# Designing a minibinder against a hemerythrin-like protein

The target is a hemerythrin-like metal-binding protein from Sulfurimonas gotlandica.

Target sequence: MDDTHSEFLELLAKIKVCEDADFLPLFKKIIEHTRGHFSLEEGIMEKYNFNEAQVHIDEHKRLLGEMEYFYTNALKLPVFGESYIKYYAYDKFKDHIVTLDTQLATYLKDNNISI

Starting binder sequence: GSEEESDSFLEKLLRVFEWFEEIAPEIMEKLEKIENDDELDELIDELLDRSPEPLDPSMRKFLKAILKEIFKLIKKIKKKKN

In silico complex, binder last:
């Protein structure tokens, strides 16, 4: 398992059980970690002509945009961000990681690309 | 099959919030009469059943959690002010 995935899952586990005061800092950390991870993946997908790259780039933009919206509103009302994470984002991001990152890794291996 | 493309969670949610704003006076009047958590849950379920957007289970759970906290805060603030 990728070290980046392990760190992300650790952040997700922390935010699910964190105290109220820690929620917004952790949410911001998750957004920044996600942004960095998506940026790295997009560079790889474009450099090596991954055939599904545009679909995943569009999904990355949509996910980050939603996270930013809910983070901004959680500044005013924390339950807004807490409920987004709990009832929607957690499962969506977990599914995205399992699906996209696995597909990309398989594509690179099948085409003998070392990164 | 299933739906392959739909409005995002956020787009649907924003339309529901717009509707809540439209009926806010009715909500406030009813909320003033609520005295316990059971009555609060009933009001919330009533509002969600009236939603102009179809609510899947995830969106319903999200909205119920949000409304419960917001309504509790409103009740607490009004009681202290008056």
């Amino acid at each position: 398992m990728d070290d980046t995935h392990s760190e992300f899952l650790e952040l997700l586990a922390k935010i699910k059980v964190c105290e109220d005061a820690d929620f917004l800092p952790l949410f911001k950390k998750i957004i920044e970690h996600t942004r960095g991870h998506f940026s790295l993946e997009e560079g790889i997908m474009e450099k090596y002509n991954f055939n599904e790259a545009q679909v995943h780039i569009d999904e990355h933009k949509r996910l980050l945009g939603e996270m930013e919206y809910f983070y901004t509103n959680a500044l005013k009302l924390p339950v807004f961000g807490e409920s987004y994470i709990k009832y929607y984002a957690y499962d969506k991001f977990k599914d995205h990681i399992v699906t996209l990152d696995t597909q990309l890794a398989t594509y690179l291996k099948d085409n003998n690309i070392s990164i | 099959g299933s739906e392959e493309e739909s409005d995002s969670f956020l787009e649907k949610l924003l339309r529901v919030f717009e509707w809540f704003e439209e009926i806010a006076p009715e909500i406030m009047e009813k909320l003033e009469k609520i005295e316990n958590d059971d009555e609060l849950d009933e009001l919330i379920d009533e509002l969600l059943d009236r939603s102009p957007e179809p609510l899947d289970p995830s969106m319903r759970k999200f909205l119920k959690a949000i409304l419960k906290e917001i309504f509790k805060l409103i009740k607490k603030i009004k009681k202290k002010k008056n």

Every structure and outcome described here is a computed prediction, and none has been measured.

## The aromatic patch around target Phe70

The first variant changes Leu13 to Phe in binder helix 1, and the modelled interaction gets stronger. Leucine lies against target Phe70 and Phe80; phenylalanine keeps both and also reaches Tyr69, although binder Phe17 loses touch with Phe80. The broader ring plausibly covers more of this aromatic surface. This variant becomes the running best.

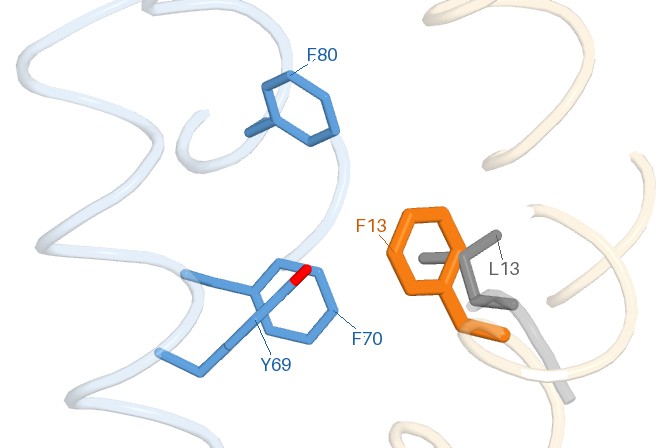
Binder Leu13 to Phe beside target Tyr69, Phe70 and Phe80, with the old side chain gray, the new one orange and target residues blue. Only one of the repeated predictions is pictured each time, with dashes for its possible hydrogen bonds; a bond that most other predictions lack is treated as absent in the text.

The next variant combines Phe9 to Met in helix 1 with Phe62 to Met in helix 3, and it ranks higher. Met9 still meets target Phe70, Tyr84 and Tyr88, and now rests against Glu66, where phenylalanine made a backbone hydrogen bond. Met62 retains target Phe70, Ser83 and Tyr84 and adds Tyr87 and Tyr88. Flexible methionines may settle among these rings more easily, but neither edit can be credited alone. Both are carried forward.

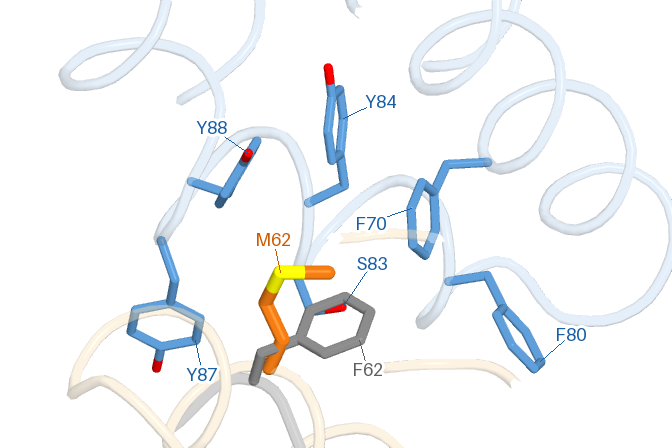
Binder Phe62 to Met among target Phe70, Phe80, Ser83, Tyr84, Tyr87 and Tyr88.

## Helix 3 near target Val79, and the surrounding rim

Changing binder Ile66 to Thr in helix 3 makes the modelled interaction much weaker. Isoleucine sits against target Val79 and Phe80. Threonine keeps Phe80 and forms a hydrogen bond to Ser83, but gives up Val79. The polar bond apparently cannot replace the lost hydrophobic contact.

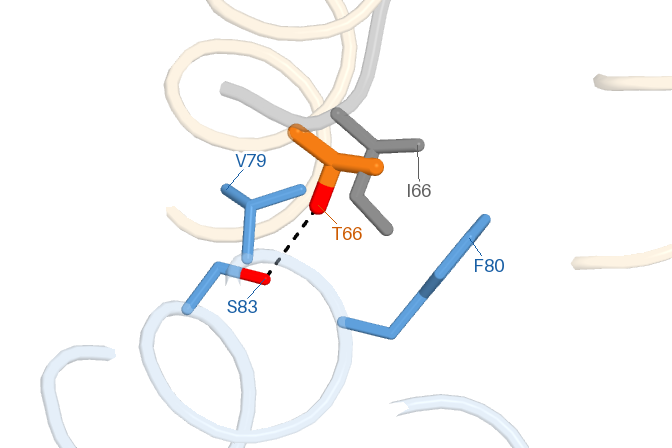
Binder Ile66 to Thr with target Val79, Phe80 and Ser83.

With Ile66 to Phe, the design ranks far lower. The ring still touches target Val79 and Phe80, but nearby contacts shift: binder Ser58 loses its hydrogen bond to the backbone of target Tyr87 and meets Tyr88, while binder Ala65 replaces Met62 against Tyr87. The extra bulk may disturb the seating of helix 3.

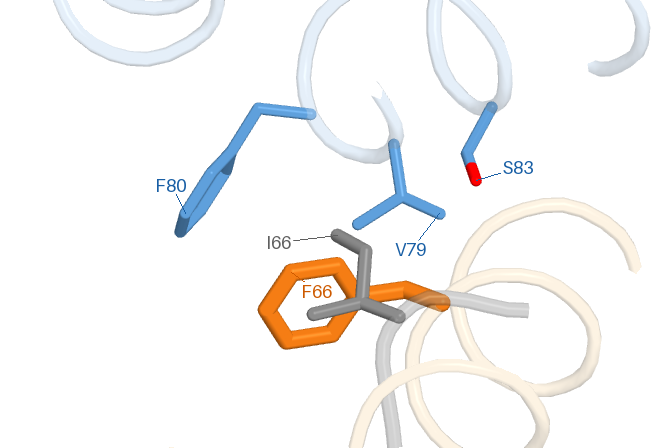
Binder Ile66 to Phe with target Val79, Phe80 and Ser83.

Pairing Ser6 to Gly with Leu14 to Glu leaves the ranking about the same. Binder position 6, in a loop, has no lasting target contact either way. In helix 1, Leu14 leans on target Tyr69, which glutamate only grazes, so that contact seems dispensable. Binder Met62 also loses target Tyr87 without evident cost. The running best stands.

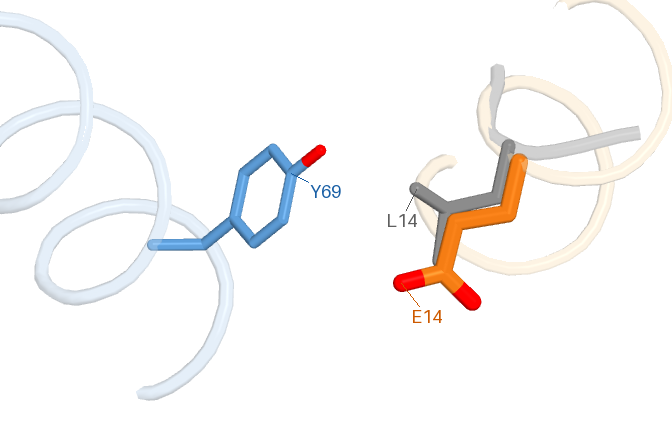
Binder Leu14 to Glu next to target Tyr69.

The modelled interaction gets weaker when binder Ile66 changes to Met. The longer chain keeps target Phe80 but leaves Val79 for Phe70 and Ser83. Together with the phenylalanine result, this suggests that the site needs a particular shape as well as a nonpolar side chain.

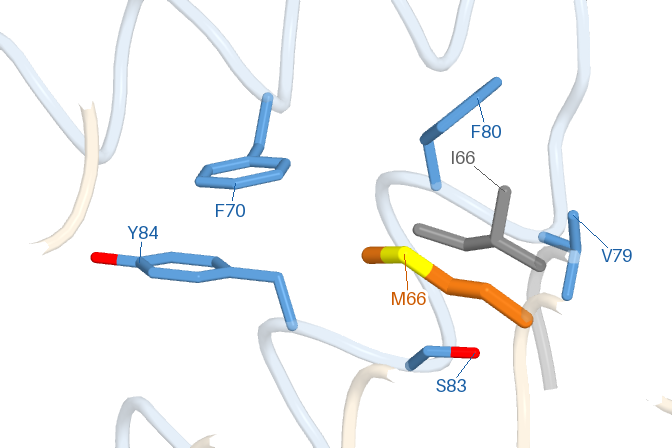
Binder Ile66 to Met among target Phe70, Val79, Phe80, Ser83 and Tyr84.

One turn along helix 3, Ile70 to Lys makes little difference to the ranking and is not kept. Isoleucine only brushes Leu77 in a target loop, whereas lysine lies against it. Lysine can offer its hydrocarbon stem while leaving its charge in water, which may explain the tolerance.

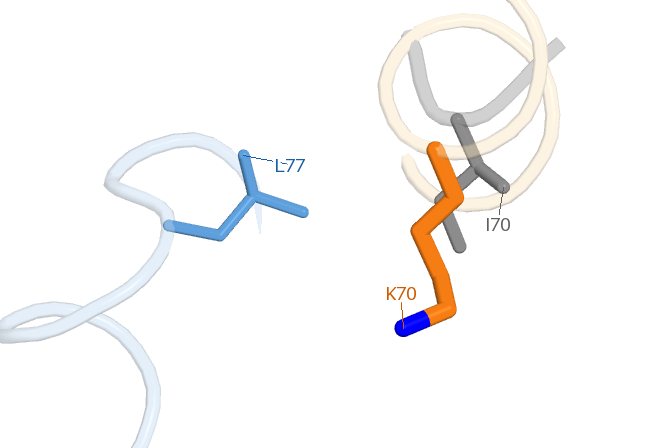
Binder Ile70 to Lys beside target Leu77.

Binder Ile66 to Arg ranks far below the running best. The binder adopts a different pose, in which arginine leaves target Val79 and Phe80 to contact and hydrogen-bond with Tyr88. A long, charged side chain probably cannot be accommodated at the original hydrophobic site.

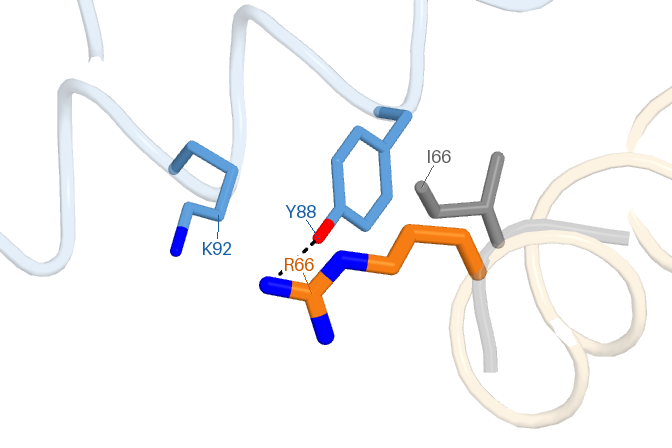
Binder Ile66 to Arg with target Tyr88 and Lys92, the old binder laid onto the new pose.

## Helix 1 along target Tyr69, with edits elsewhere

Changing binder Leu10 to Thr leaves the modelled interaction essentially level. Leucine touches target Glu66, Tyr69 and Phe70, while the shorter threonine keeps only Tyr69. Binder Phe13 also loses target Phe80, and binder Ile70 settles against Leu77. Leucine stays, though its wider reach appears to add little.

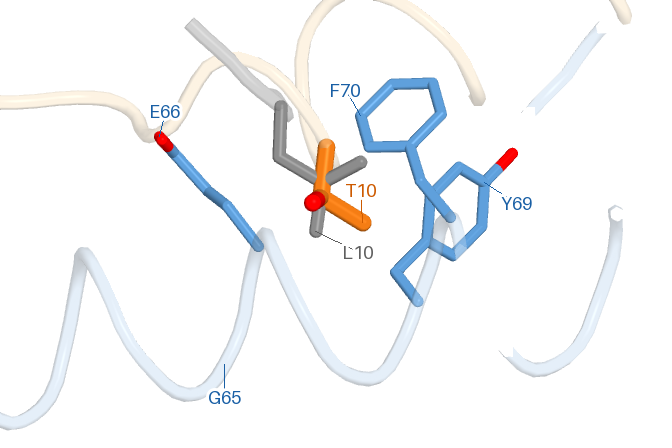
Binder Leu10 to Thr with target Gly65, Glu66, Tyr69 and Phe70.

A variant carrying both Phe13 to Met and Ile66 to Leu ranks lower. Binder Met13 holds target Tyr69 and Phe70 but misses Phe80. Leu66 keeps the same partners as isoleucine, yet binder Ser58 loses its hydrogen bond to target Tyr87, as it does with phenylalanine at position 66. Leucine's different branching may be responsible, but the edits are not tested separately.

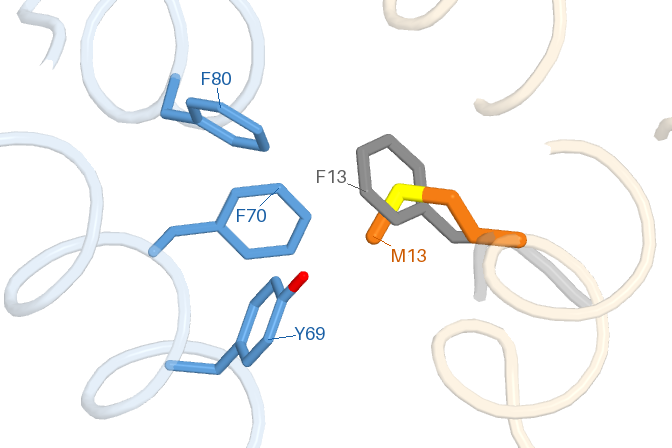
Binder Phe13 to Met against target Tyr69, Phe70 and Phe80.

Glu42 to Lys, together with Ile66 to Met, gives a weaker modelled interaction. Position 42, in binder helix 2, makes no sustained target contact with either charge. Met66 again trades target Val79 for Phe70 and Ser83, and this time binder Phe17 regains Phe80. Since the methionine edit ranks lower by itself, it is the likelier cause.

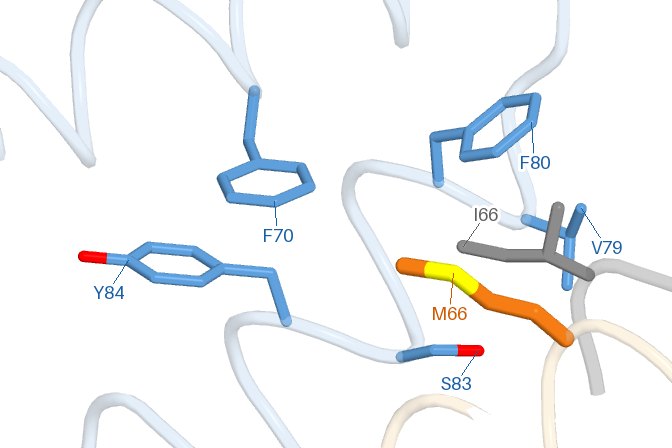
Binder Ile66 to Met, in the variant with Lys42, among target Phe70, Val79, Phe80, Ser83 and Tyr84.

The ranking holds steady with binder Leu14 to Phe, and the edit is left behind. Both side chains rest on target Tyr69, so the ring finds no new partner. Since glutamate is also tolerated here, this position probably lies at the edge of the interface.

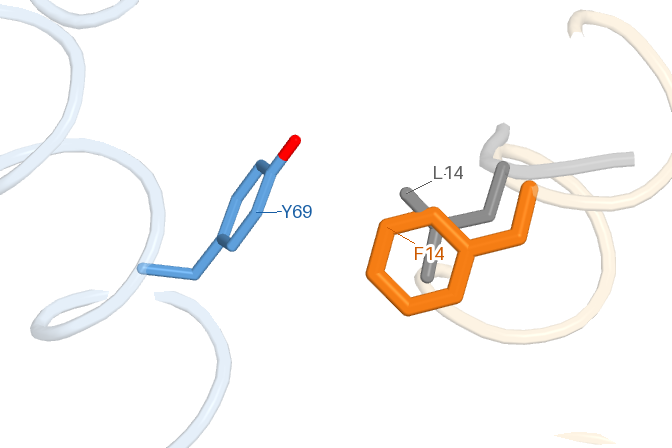
Binder Leu14 to Phe next to target Tyr69.

Binder Phe13 to Ala ranks about level with the running best. Alanine gives up target Tyr69, Phe70 and Phe80, and binder Met62 loses Tyr87 and Tyr88. Meanwhile binder Phe17 returns to Phe80 and Leu73 meets target Leu77. These gains may compensate, though the contacts do not fully explain so mild a result. Phe13 is retained, but despite its earlier benefit it is not essential in this background.

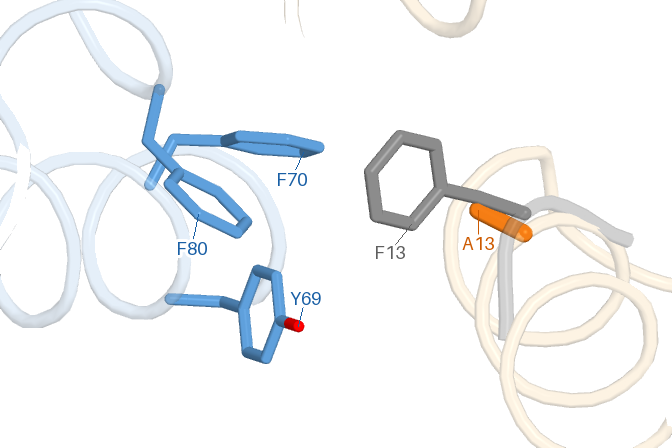
Binder Phe13 to Ala with target Tyr69, Phe70 and Phe80.

## The binder's N-terminus and the ends of its contact helices

At the N-terminus, Gly1 to Asn has no appreciable effect on the ranking. Neither residue makes steady contact with the target, as is common for a loose chain end, and glycine stays.

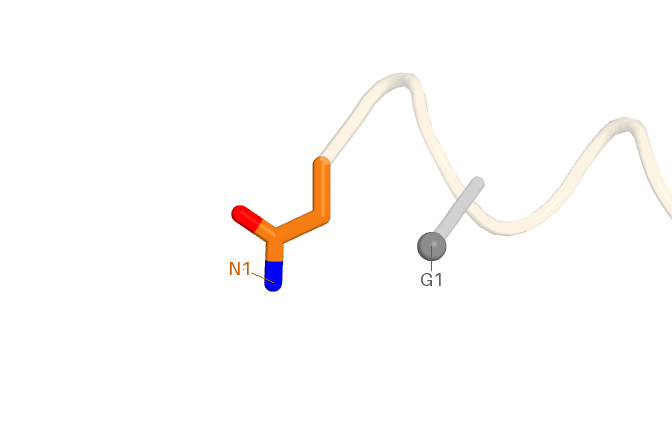
Binder Gly1 to Asn, with the old binder laid onto the new pose and no target residue close enough to draw.

Near the start of binder helix 3, Met59 to Leu makes the modelled interaction stronger. Neither side chain has a lasting target contact, but binder Leu10 gains a backbone hydrogen bond to target Glu66. Leucine may adjust how the binder's own helices fit together, although the contacts do not establish this. The variant becomes the running best.

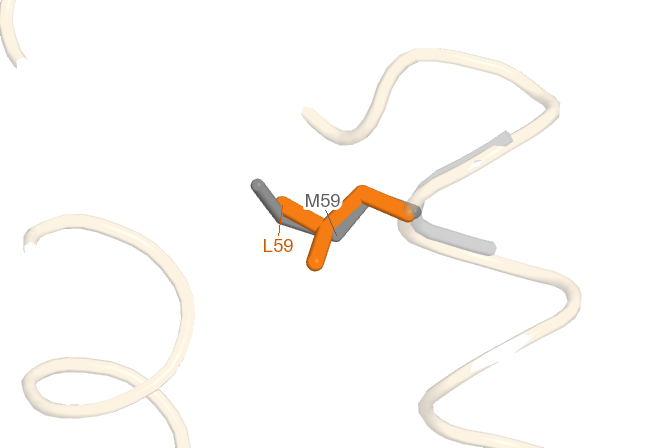
Binder Met59 to Leu, with no target residue close enough to draw.

Farther along helix 3, Leu73 to Gln ranks much the same and is not carried forward. Both residues only skim target Leu77, which binder Glu69 now touches. So marginal a position seems able to take a polar side chain.

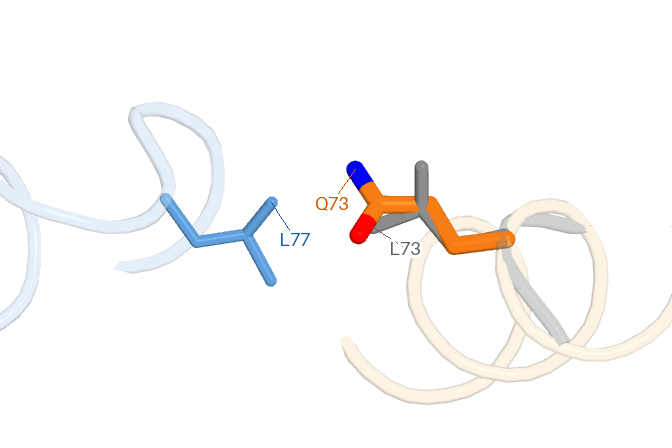
Binder Leu73 to Gln near target Leu77.

Binder Met9 to Glu makes the modelled interaction far weaker. Methionine contacts target Glu66, Phe70, Tyr84 and Tyr88, and in the running best its backbone also hydrogen-bonds to Glu66. Glutamate keeps only Tyr88. A carboxylate is costly to bury among aromatic rings, and the nearby target Glu66 may repel it.

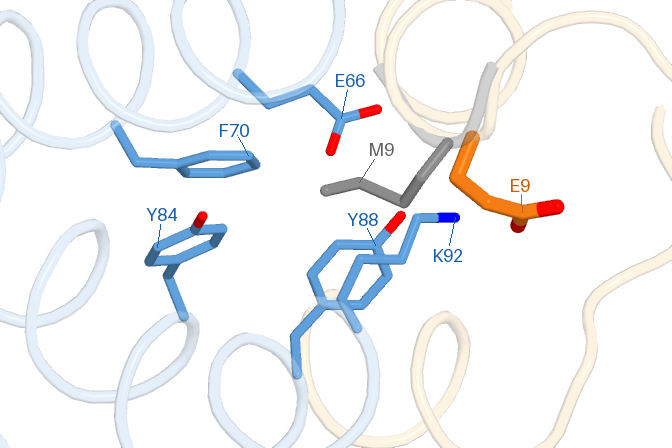
Binder Met9 to Glu among target Glu66, Phe70, Tyr84, Tyr88 and Lys92.

With Lys61 to Arg in binder helix 3, the ranking hardly moves. Both long, positively charged side chains lie against target Tyr87 and appear to serve equally well. Lysine is retained.

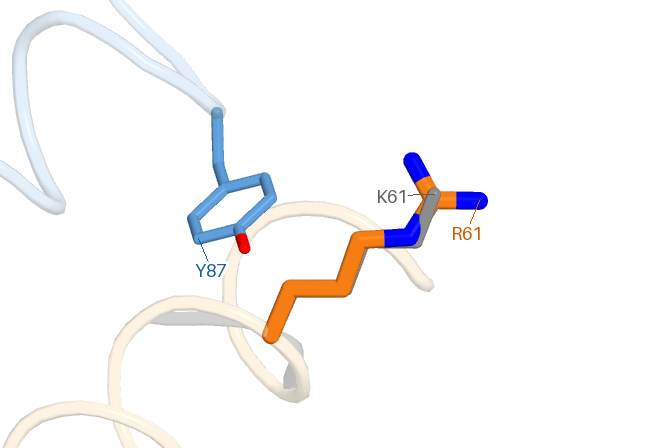
Binder Lys61 to Arg against target Tyr87.

## The assembled interface

The best design overall carries Phe9 to Met, Leu13 to Phe, Met59 to Leu and Phe62 to Met. It ranks far higher than the starting binder, and its interface is predicted with confidence.

Final binder sequence: GSEEESDSMLEKFLRVFEWFEEIAPEIMEKLEKIENDDELDELIDELLDRSPEPLDPSLRKMLKAILKEIFKLIKKIKKKKN

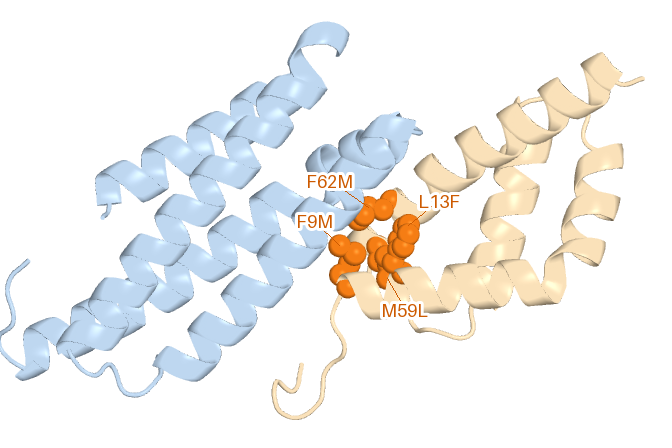
The whole final complex, with the target pale blue, the binder pale orange and side chains that differ from the start as orange spheres.

The predictions favor a binder that covers the target's aromatic surface with well-fitted nonpolar side chains from helices 1 and 3. Methionines at binder positions 9 and 62, favored as a pair, share target Phe70, Tyr84 and Tyr88. Position 66 is best served by isoleucine against target Val79 and Phe80. At position 13, phenylalanine is preferred to leucine, though alanine is tolerated.

Around this core, the favored design has leucine at position 59, a long side chain at 61 against target Tyr87, and hydrogen bonds from the backbone of binder residues 9 and 10 to target Glu66 and from binder Ser58 to the backbone of Tyr87. Binder positions 10, 14, 70 and 73 accept polar replacements without a predicted gain. The changes to avoid are a negative charge at position 9 and a polar, charged, bulkier or differently shaped side chain at position 66.